Mutating an antibody Fv against a MobA-like NTP transferase domain-containing protein

Target, a MobA-like NTP transferase domain-containing protein from a Euryarchaeota archaeon: MGSDKSLINSNVGRLADEMRKSGCSRVIVMCGTAQRSELFDEECIPDSADNLSDSLLSVISQLKGSVQLAPCDAYLADEELFSRIDGVPVDDNGKRQPLLAKFDSSMKFERAPRIRDLFQMISSCEGGVKARNVNTPEEFMEIQSYLQTEDR

Starting Fv, with each chain numbered sequentially: VH: QVQLVQSGGGVVQPRRSLRLSCAASGFTFSSSTMHWVRQAPGKGLEWVAVIRKDGSLKYYADSVKGRFTVSRDNSKNTLYLQMNSLRAEDTSVYYCARLERLRTSSGPPRLVLDTWGQGTLVTVSS VL: QPVLTQPPSASGSPGQRVTISCSGSSSIIEKYSINWYQQLPGTAPKLLIYSNNNRPSGVPDRFSGSKSGTSASLAISGLQSEDEAVYYCAARDSSTSLATVFGGGTKLTVL

This is the structural model for those sequences.
Amino acid sequence: MGSDKSLINSNVGRLADEMRKSGCSRVIVMCGTAQRSELFDEECIPDSADNLSDSLLSVISQLKGSVQLAPCDAYLADEELFSRIDGVPVDDNGKRQPLLAKFDSSMKFERAPRIRDLFQMISSCEGGVKARNVNTPEEFMEIQSYLQTEDR
Amino acid sequence: QVQLVQSGGGVVQPRRSLRLSCAASGFTFSSSTMHWVRQAPGKGLEWVAVIRKDGSLKYYADSVKGRFTVSRDNSKNTLYLQMNSLRAEDTSVYYCARLERLRTSSGPPRLVLDTWGQGTLVTVSS
Amino acid sequence: QPVLTQPPSASGSPGQRVTISCSGSSSIIEKYSINWYQQLPGTAPKLLIYSNNNRPSGVPDRFSGSKSGTSASLAISGLQSEDEAVYYCAARDSSTSLATVFGGGTKLTVL
Repeated sequence: MGSDKSLINSNVGRLADEMRKSGCSRVIVMCGTAQRSELFDEECIPDSADNLSDSLLSVISQLKGSVQLAPCDAYLADEELFSRIDGVPVDDNGKRQPLLAKFDSSMKFERAPRIRDLFQMISSCEGGVKARNVNTPEEFMEIQSYLQTEDR
Repeated sequence: QVQLVQSGGGVVQPRRSLRLSCAASGFTFSSSTMHWVRQAPGKGLEWVAVIRKDGSLKYYADSVKGRFTVSRDNSKNTLYLQMNSLRAEDTSVYYCARLERLRTSSGPPRLVLDTWGQGTLVTVSS
Repeated sequence: QPVLTQPPSASGSPGQRVTISCSGSSSIIEKYSINWYQQLPGTAPKLLIYSNNNRPSGVPDRFSGSKSGTSASLAISGLQSEDEAVYYCAARDSSTSLATVFGGGTKLTVL
């Protein structure tokens, strides 16, 4: 996936568009280094590379209302999925996807080093194939097949 | 070929208003974030405003905030700058510019102001 | 507010090499990539170098950019009379807005 970083970065813009269509009034990209804000025409917040869990808690503490997360490698997620998420979606392989979680910003979280542990007490919901992320070359090839079908 | 053709400048008195236009062609205007940059006579470039491709985000330089409004009509491929409560220090050539994703030699493509309009002179004098 | 600082002028003879520096406040050079613009007399700025050292199509390879620590530089080798222009460095001014900051410009004279 290192050679596919340009596909991941362009997907951030697409995800932001789909989240706005689903009703998100403000989209924030957690961009890592400040320099990476140059990749996006979005509001960005730099975050520590050392601990995504703590970075998420910090950003969440600054927000009010409902929070919808989206990871940059969710290539199939769209307005329909974001509109129906209620908690942590489970993809069609049975995998919980905590970085697609929706929850109220007032929810209390116990600090944890891993994202799955941070959101472990949030109820699951159905996510289906649209909740998948791509982390390996095999997963990327499978997603390309779905993208061709969805463009029809 | 990518083009940004500007219009709407002129001489106006202080405290009056003026609207600048920037007409785009040769690219998908609705996919590009747009900027306004000005240059006072004999001076350097000063960034003025930005508007996201869909109009969802707008930012302004402190020197114009509250007086200028950036807008766009994607059905007409046109960018606008409404300038109210004009002051003598607003006298400048105003440029529109396109923010575009350009390939880099050693990383992901980066957003850069790559194409500029020809400029429109606004003179605010009593 | 971040500031980019350039020398107000530079000069060189045809065929020589000239460098133009750009330094910044608030760690802006350390945080963000530097772009360079050429403005010929009476014309709009033209993108010359982006993301520190990339050349757009149509820009001769005698133009080059670099960044080291808290400073960025534009180098022009094989200087020609048509290189006489004002050169601006530019960078993103923060991560939370899409705003750009420009240096004050360097007027290059070809002797």

All structures and binding effects described here are computed predictions, not measurements.

1. How does heavy S106N+P108E, in CDR-H3, compare with the starting design? Result: It is predicted to be strongly deleterious and is dropped. Heavy P108 rests against target L39, while heavy S106 has no stable contact. The mutant cannot be placed reliably on the target, so contacts offer no explanation.

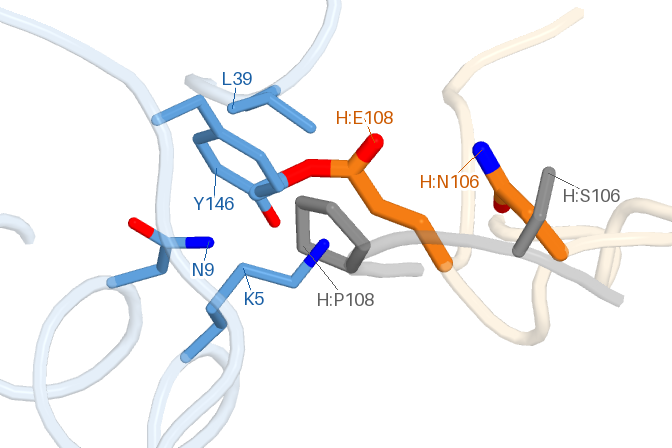
Heavy S106N+P108E near target K5, N9 and L39, with old side chains gray, new ones orange and target residues blue. Dashes in these pictures mark polar contacts in a single prediction; the text follows the consensus of the predictions, so the two can differ.

2. What does heavy S56A (CDR-H2) with light K31N+L98N (CDR-L1, CDR-L3) do? Result: The calculation strongly disfavors it, and the starting design stays. Originally, light K31 meets target A34 and Q35, light L98 lies against target D41, and heavy S56 grazes target R20. The mutant's modelled position is too uncertain to show which contacts survive.

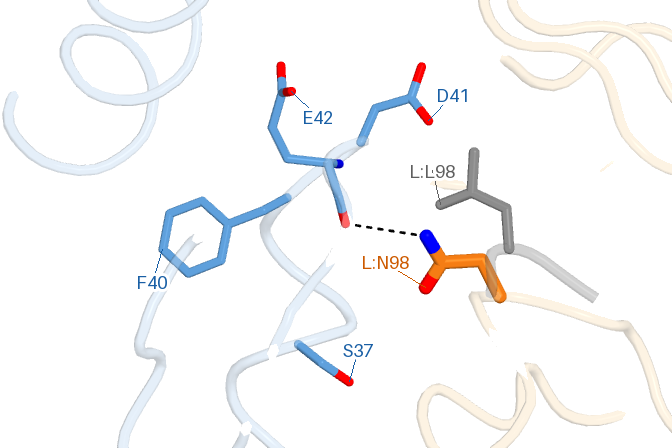
Light L98N beside target S37, F40, D41 and E42.

3. How does heavy P108E+R110L (CDR-H3) with light E30G (CDR-L1) fare? Result: It comes out ahead in the prediction and becomes the best design so far. Heavy E108 keeps the contact with target L39 and adds a salt bridge to target R36. Heavy position 110 trades a salt bridge to target E38 and a hydrogen bond to Q35 for packing against E38, still touching L39. Light position 30 has no lasting contact either way. The new charge pair may outweigh the losses, although no mutation is isolated. Evidently P108E, shared with mutant 1, can be accommodated.

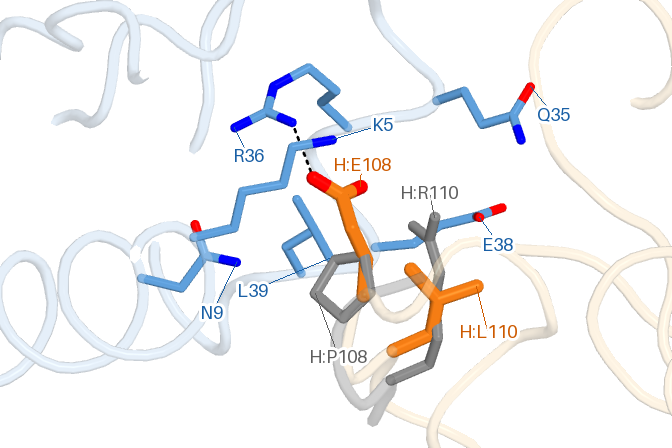
Heavy P108E+R110L among target Q35, R36, E38 and L39.

4. What follows from adding heavy K53Y+R103Q+G107Q+L111R, in CDR-H2 and CDR-H3? Result: The mutant is a better predicted binder and is carried forward. Heavy R111 retains leucine's backbone hydrogen bond with target E38 and its packing along L39, F40 and D41, adding a salt bridge to D41. It also bonds to the target L39 backbone, which heavy R101 releases. Heavy Y53 lies against target D17 and D41, which lysine only grazed, and hydrogen-bonds to D17. Heavy Q103 and Q107 make little or no contact, so the gain plausibly comes from a closer fit to this acidic patch.

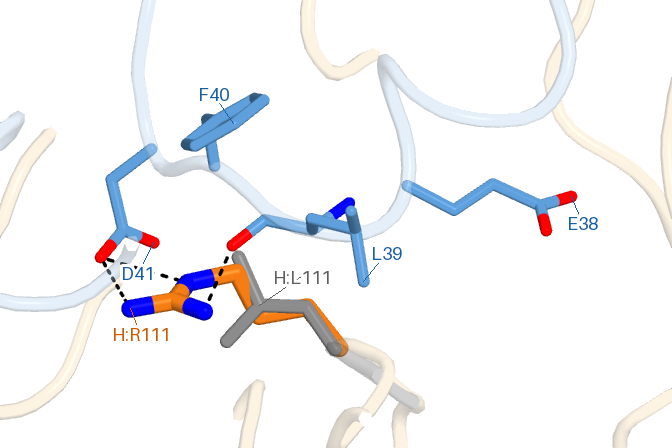
Heavy L111R alongside target E38, L39, F40 and D41.

5. What is the effect of heavy S56D+R111G with light S95T (CDR-L3)? Result: It falls far behind in the prediction and is discarded. Heavy G111 keeps only the backbone bond with target E38, and heavy D56 loses serine's contact with target R20. Light T95 preserves the contacts with target C44 and P46 and adds A34 and S37. Contacts around CDR-H2 also rearrange, but losing the arginine's packing and salt bridge seems the likeliest cost.

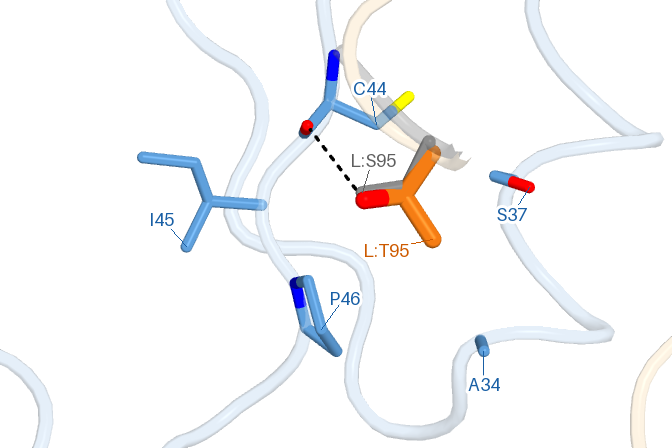
Light S95T with target A34, S37, C44 and P46.

6. Where does heavy P109E+L113I, in CDR-H3, stand? Result: The pair is predicted to be beneficial and joins the best design so far. Heavy P109 skims target S6 and L39, and glutamate similarly skims E38 and L39. Heavy position 113 has no stable contact before or after. The contacts do not explain this gain.

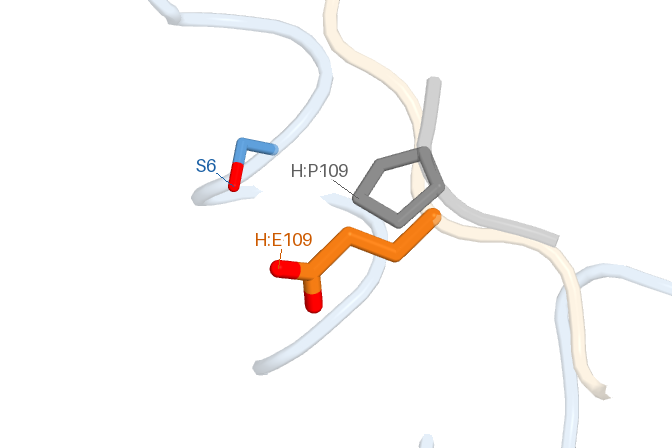
Heavy P109E near target S6.

7. What happens with heavy D54Y (CDR-H2) and light S33N (CDR-L1)? Result: This is a much poorer predicted binder and is not kept. Heavy Y54 removes a negative charge near target D17 and leans on R20. Light N33 keeps serine's hydrogen bonds to target E38 and adds one to Q35. However, heavy R52 shifts from target D17 and R20 toward D41 and E42, giving up its D17 salt bridge. That displacement may outweigh the local gains.

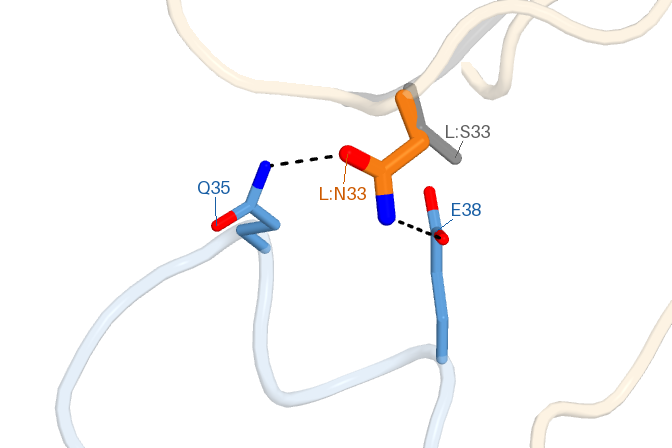
Light S33N beside target Q35 and E38.

8. How does heavy Y53E+E109S+L110F perform? Result: It is strongly disfavored by the calculation and set aside. Heavy E53 replaces tyrosine's hydrogen bond and packing with a negative charge near target D17 and D41, so repulsion is a likely contributor. Heavy F110 touches target E38 but loses L39, while heavy position 109 remains peripheral.

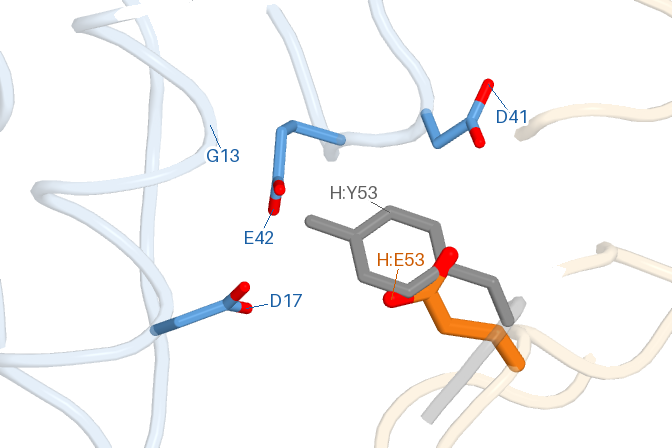
Heavy Y53E with target G13, D17, D41 and E42.

9. What comes of heavy R52Y (CDR-H2) with light K31Y+T96M (CDR-L1, CDR-L3)? Result: The prediction puts it far behind the best design so far. Heavy Y52 contacts target E42 and E43 but lacks arginine's salt bridges to D17 and E42. Heavy T33 also loses its hydrogen bond to target D41. Light Y31 still meets target A34, and light M96 reaches target I45. Removing a positive charge between acidic residues probably costs more than the new packing returns.

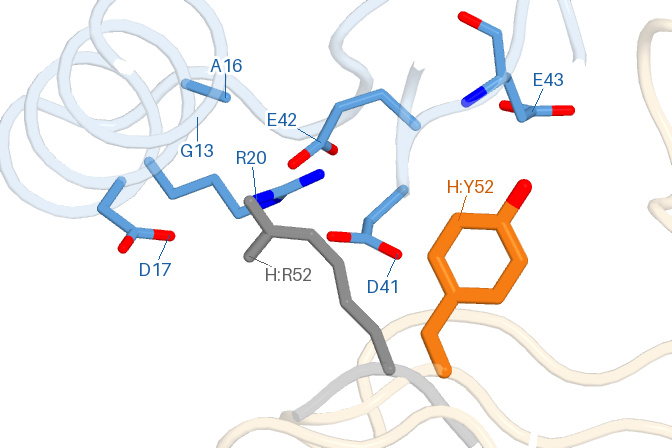
Heavy R52Y amid target D17, R20, D41, E42 and E43.

10. How does heavy Q107G+L110I compare? Result: It is predicted to be roughly neutral and is not adopted. Heavy position 107 only brushes the target's N-terminal region with either residue. Heavy I110 keeps contact with target E38 but loses L39, suggesting that this particular L39 contact is dispensable.

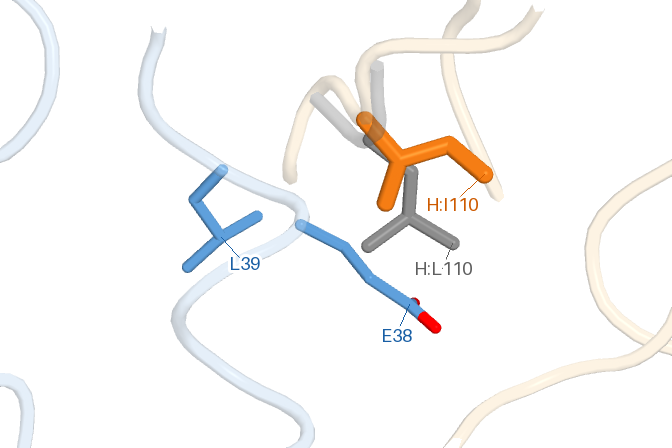
Heavy L110I next to target E38 and L39.

11. What does heavy Y53W+R111N with light Y32I+L98G do? Result: The combination is predicted to be highly deleterious and is dropped. All four replaced residues touch the target: light Y32, in CDR-L1, lies against target A34 and Q35, and the others converge on target D41. No dependable model of the mutant complex emerges, so the cause remains open.

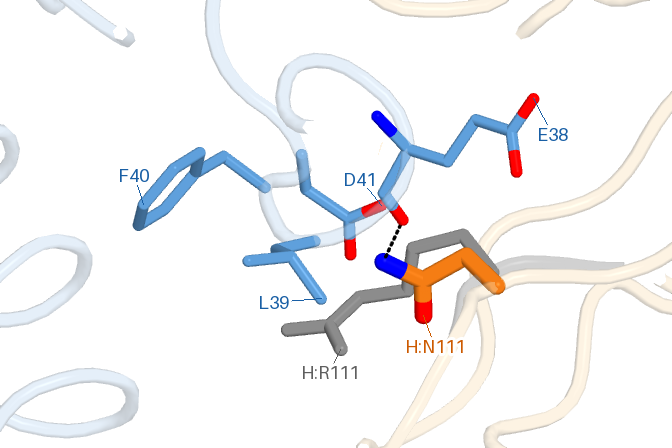
Heavy R111N with target E38, L39, F40 and D41.

12. How does heavy Y53L+E108S+R111T fare? Result: A far poorer predicted binder, it leaves the best design so far unchanged. Heavy L53 loses target D17, and heavy S108 gives up target K5, N9, R36 and L39. Heavy T111 bonds only to the target E38 backbone. These smaller side chains seem unable to supply the reach and polar partners of those they replace.

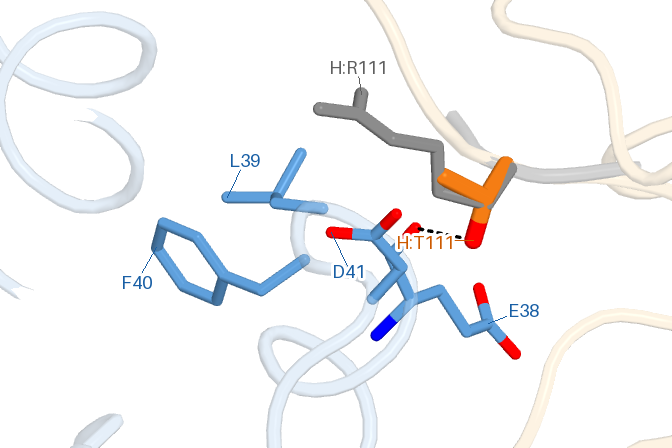
Heavy R111T near target E38, L39, F40 and D41.

13. What is the effect of heavy T33F+L57M, in CDR-H1 and CDR-H2? Result: The calculation strongly disfavors it, and neither mutation is kept. Heavy F33 presses against target D41 but cannot make threonine's hydrogen bond, while heavy M57 loses leucine's contact with target E42. Heavy R52 and Y53 also lose some packing, perhaps because the bulky ring crowds them.

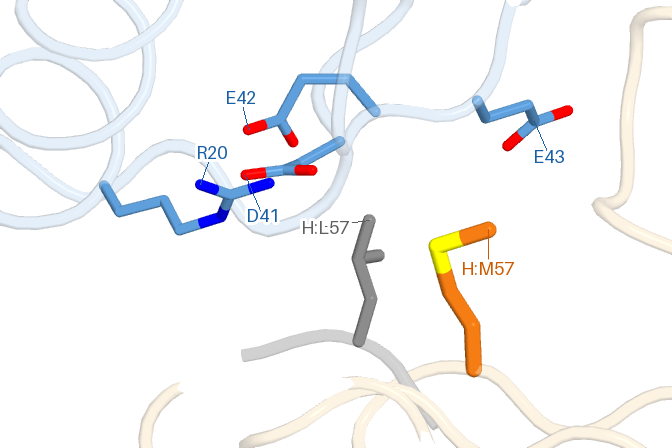
Heavy L57M with target R20, D41, E42 and E43.

14. Where does heavy Y53Q+Q107H+R111Y with light K31Q stand? Result: It comes out far behind in the prediction and is discarded. Heavy Y111 still lies along target L39, F40 and D41 but loses the salt bridge and the hydrogen bond to L39. Heavy Q53 bonds to target D41 instead of D17, heavy H107 has no stable contact, and light Q31 still touches target A34. Bulk alone may be insufficient at heavy 111, though the accompanying mutations could share responsibility.

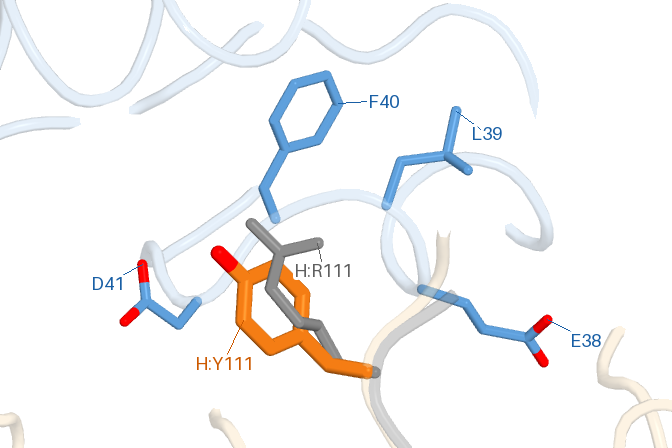
Heavy R111Y beside target E38, L39, F40 and D41.

The best design overall is mutant 6, a far better predicted binder than the start. It carries heavy K53Y+R103Q+G107Q+P108E+P109E+R110L+L111R+L113I and light E30G.

Final sequence: VH: QVQLVQSGGGVVQPRRSLRLSCAASGFTFSSSTMHWVRQAPGKGLEWVAVIRYDGSLKYYADSVKGRFTVSRDNSKNTLYLQMNSLRAEDTSVYYCARLERLQTSSQEELRVIDTWGQGTLVTVSS VL: QPVLTQPPSASGSPGQRVTISCSGSSSIIGKYSINWYQQLPGTAPKLLIYSNNNRPSGVPDRFSGSKSGTSASLAISGLQSEDEAVYYCAARDSSTSLATVFGGGTKLTVL

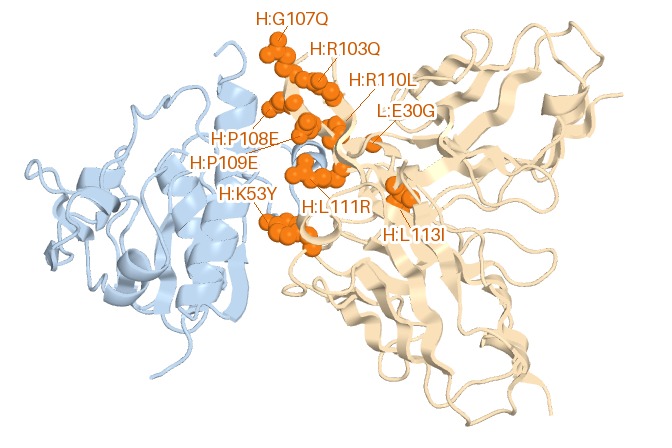
The final complex, with the target pale blue, the binder pale orange and side chains that differ from the start as orange spheres.

The predictions favor a binder that meets the target's acidic D17, D41 and E42 with positive charges and hydrogen-bond donors: arginine at heavy 52 and 111, tyrosine at heavy 53 and threonine at heavy 33. They also favor glutamate at heavy 108, facing target R36, and accept leucine or isoleucine at heavy 110. Heavy S56 and L57 border target R20 and E42, while light K31, Y32, S33, R92, S95 and L98 provide packing and hydrogen bonds between target A34 and P46.

Disfavored designs put an acid at heavy 53, remove either of those arginines, or enlarge heavy 33, heavy 54 or light 33. Because every mutant combines mutations, these preferences for individual positions remain inferences.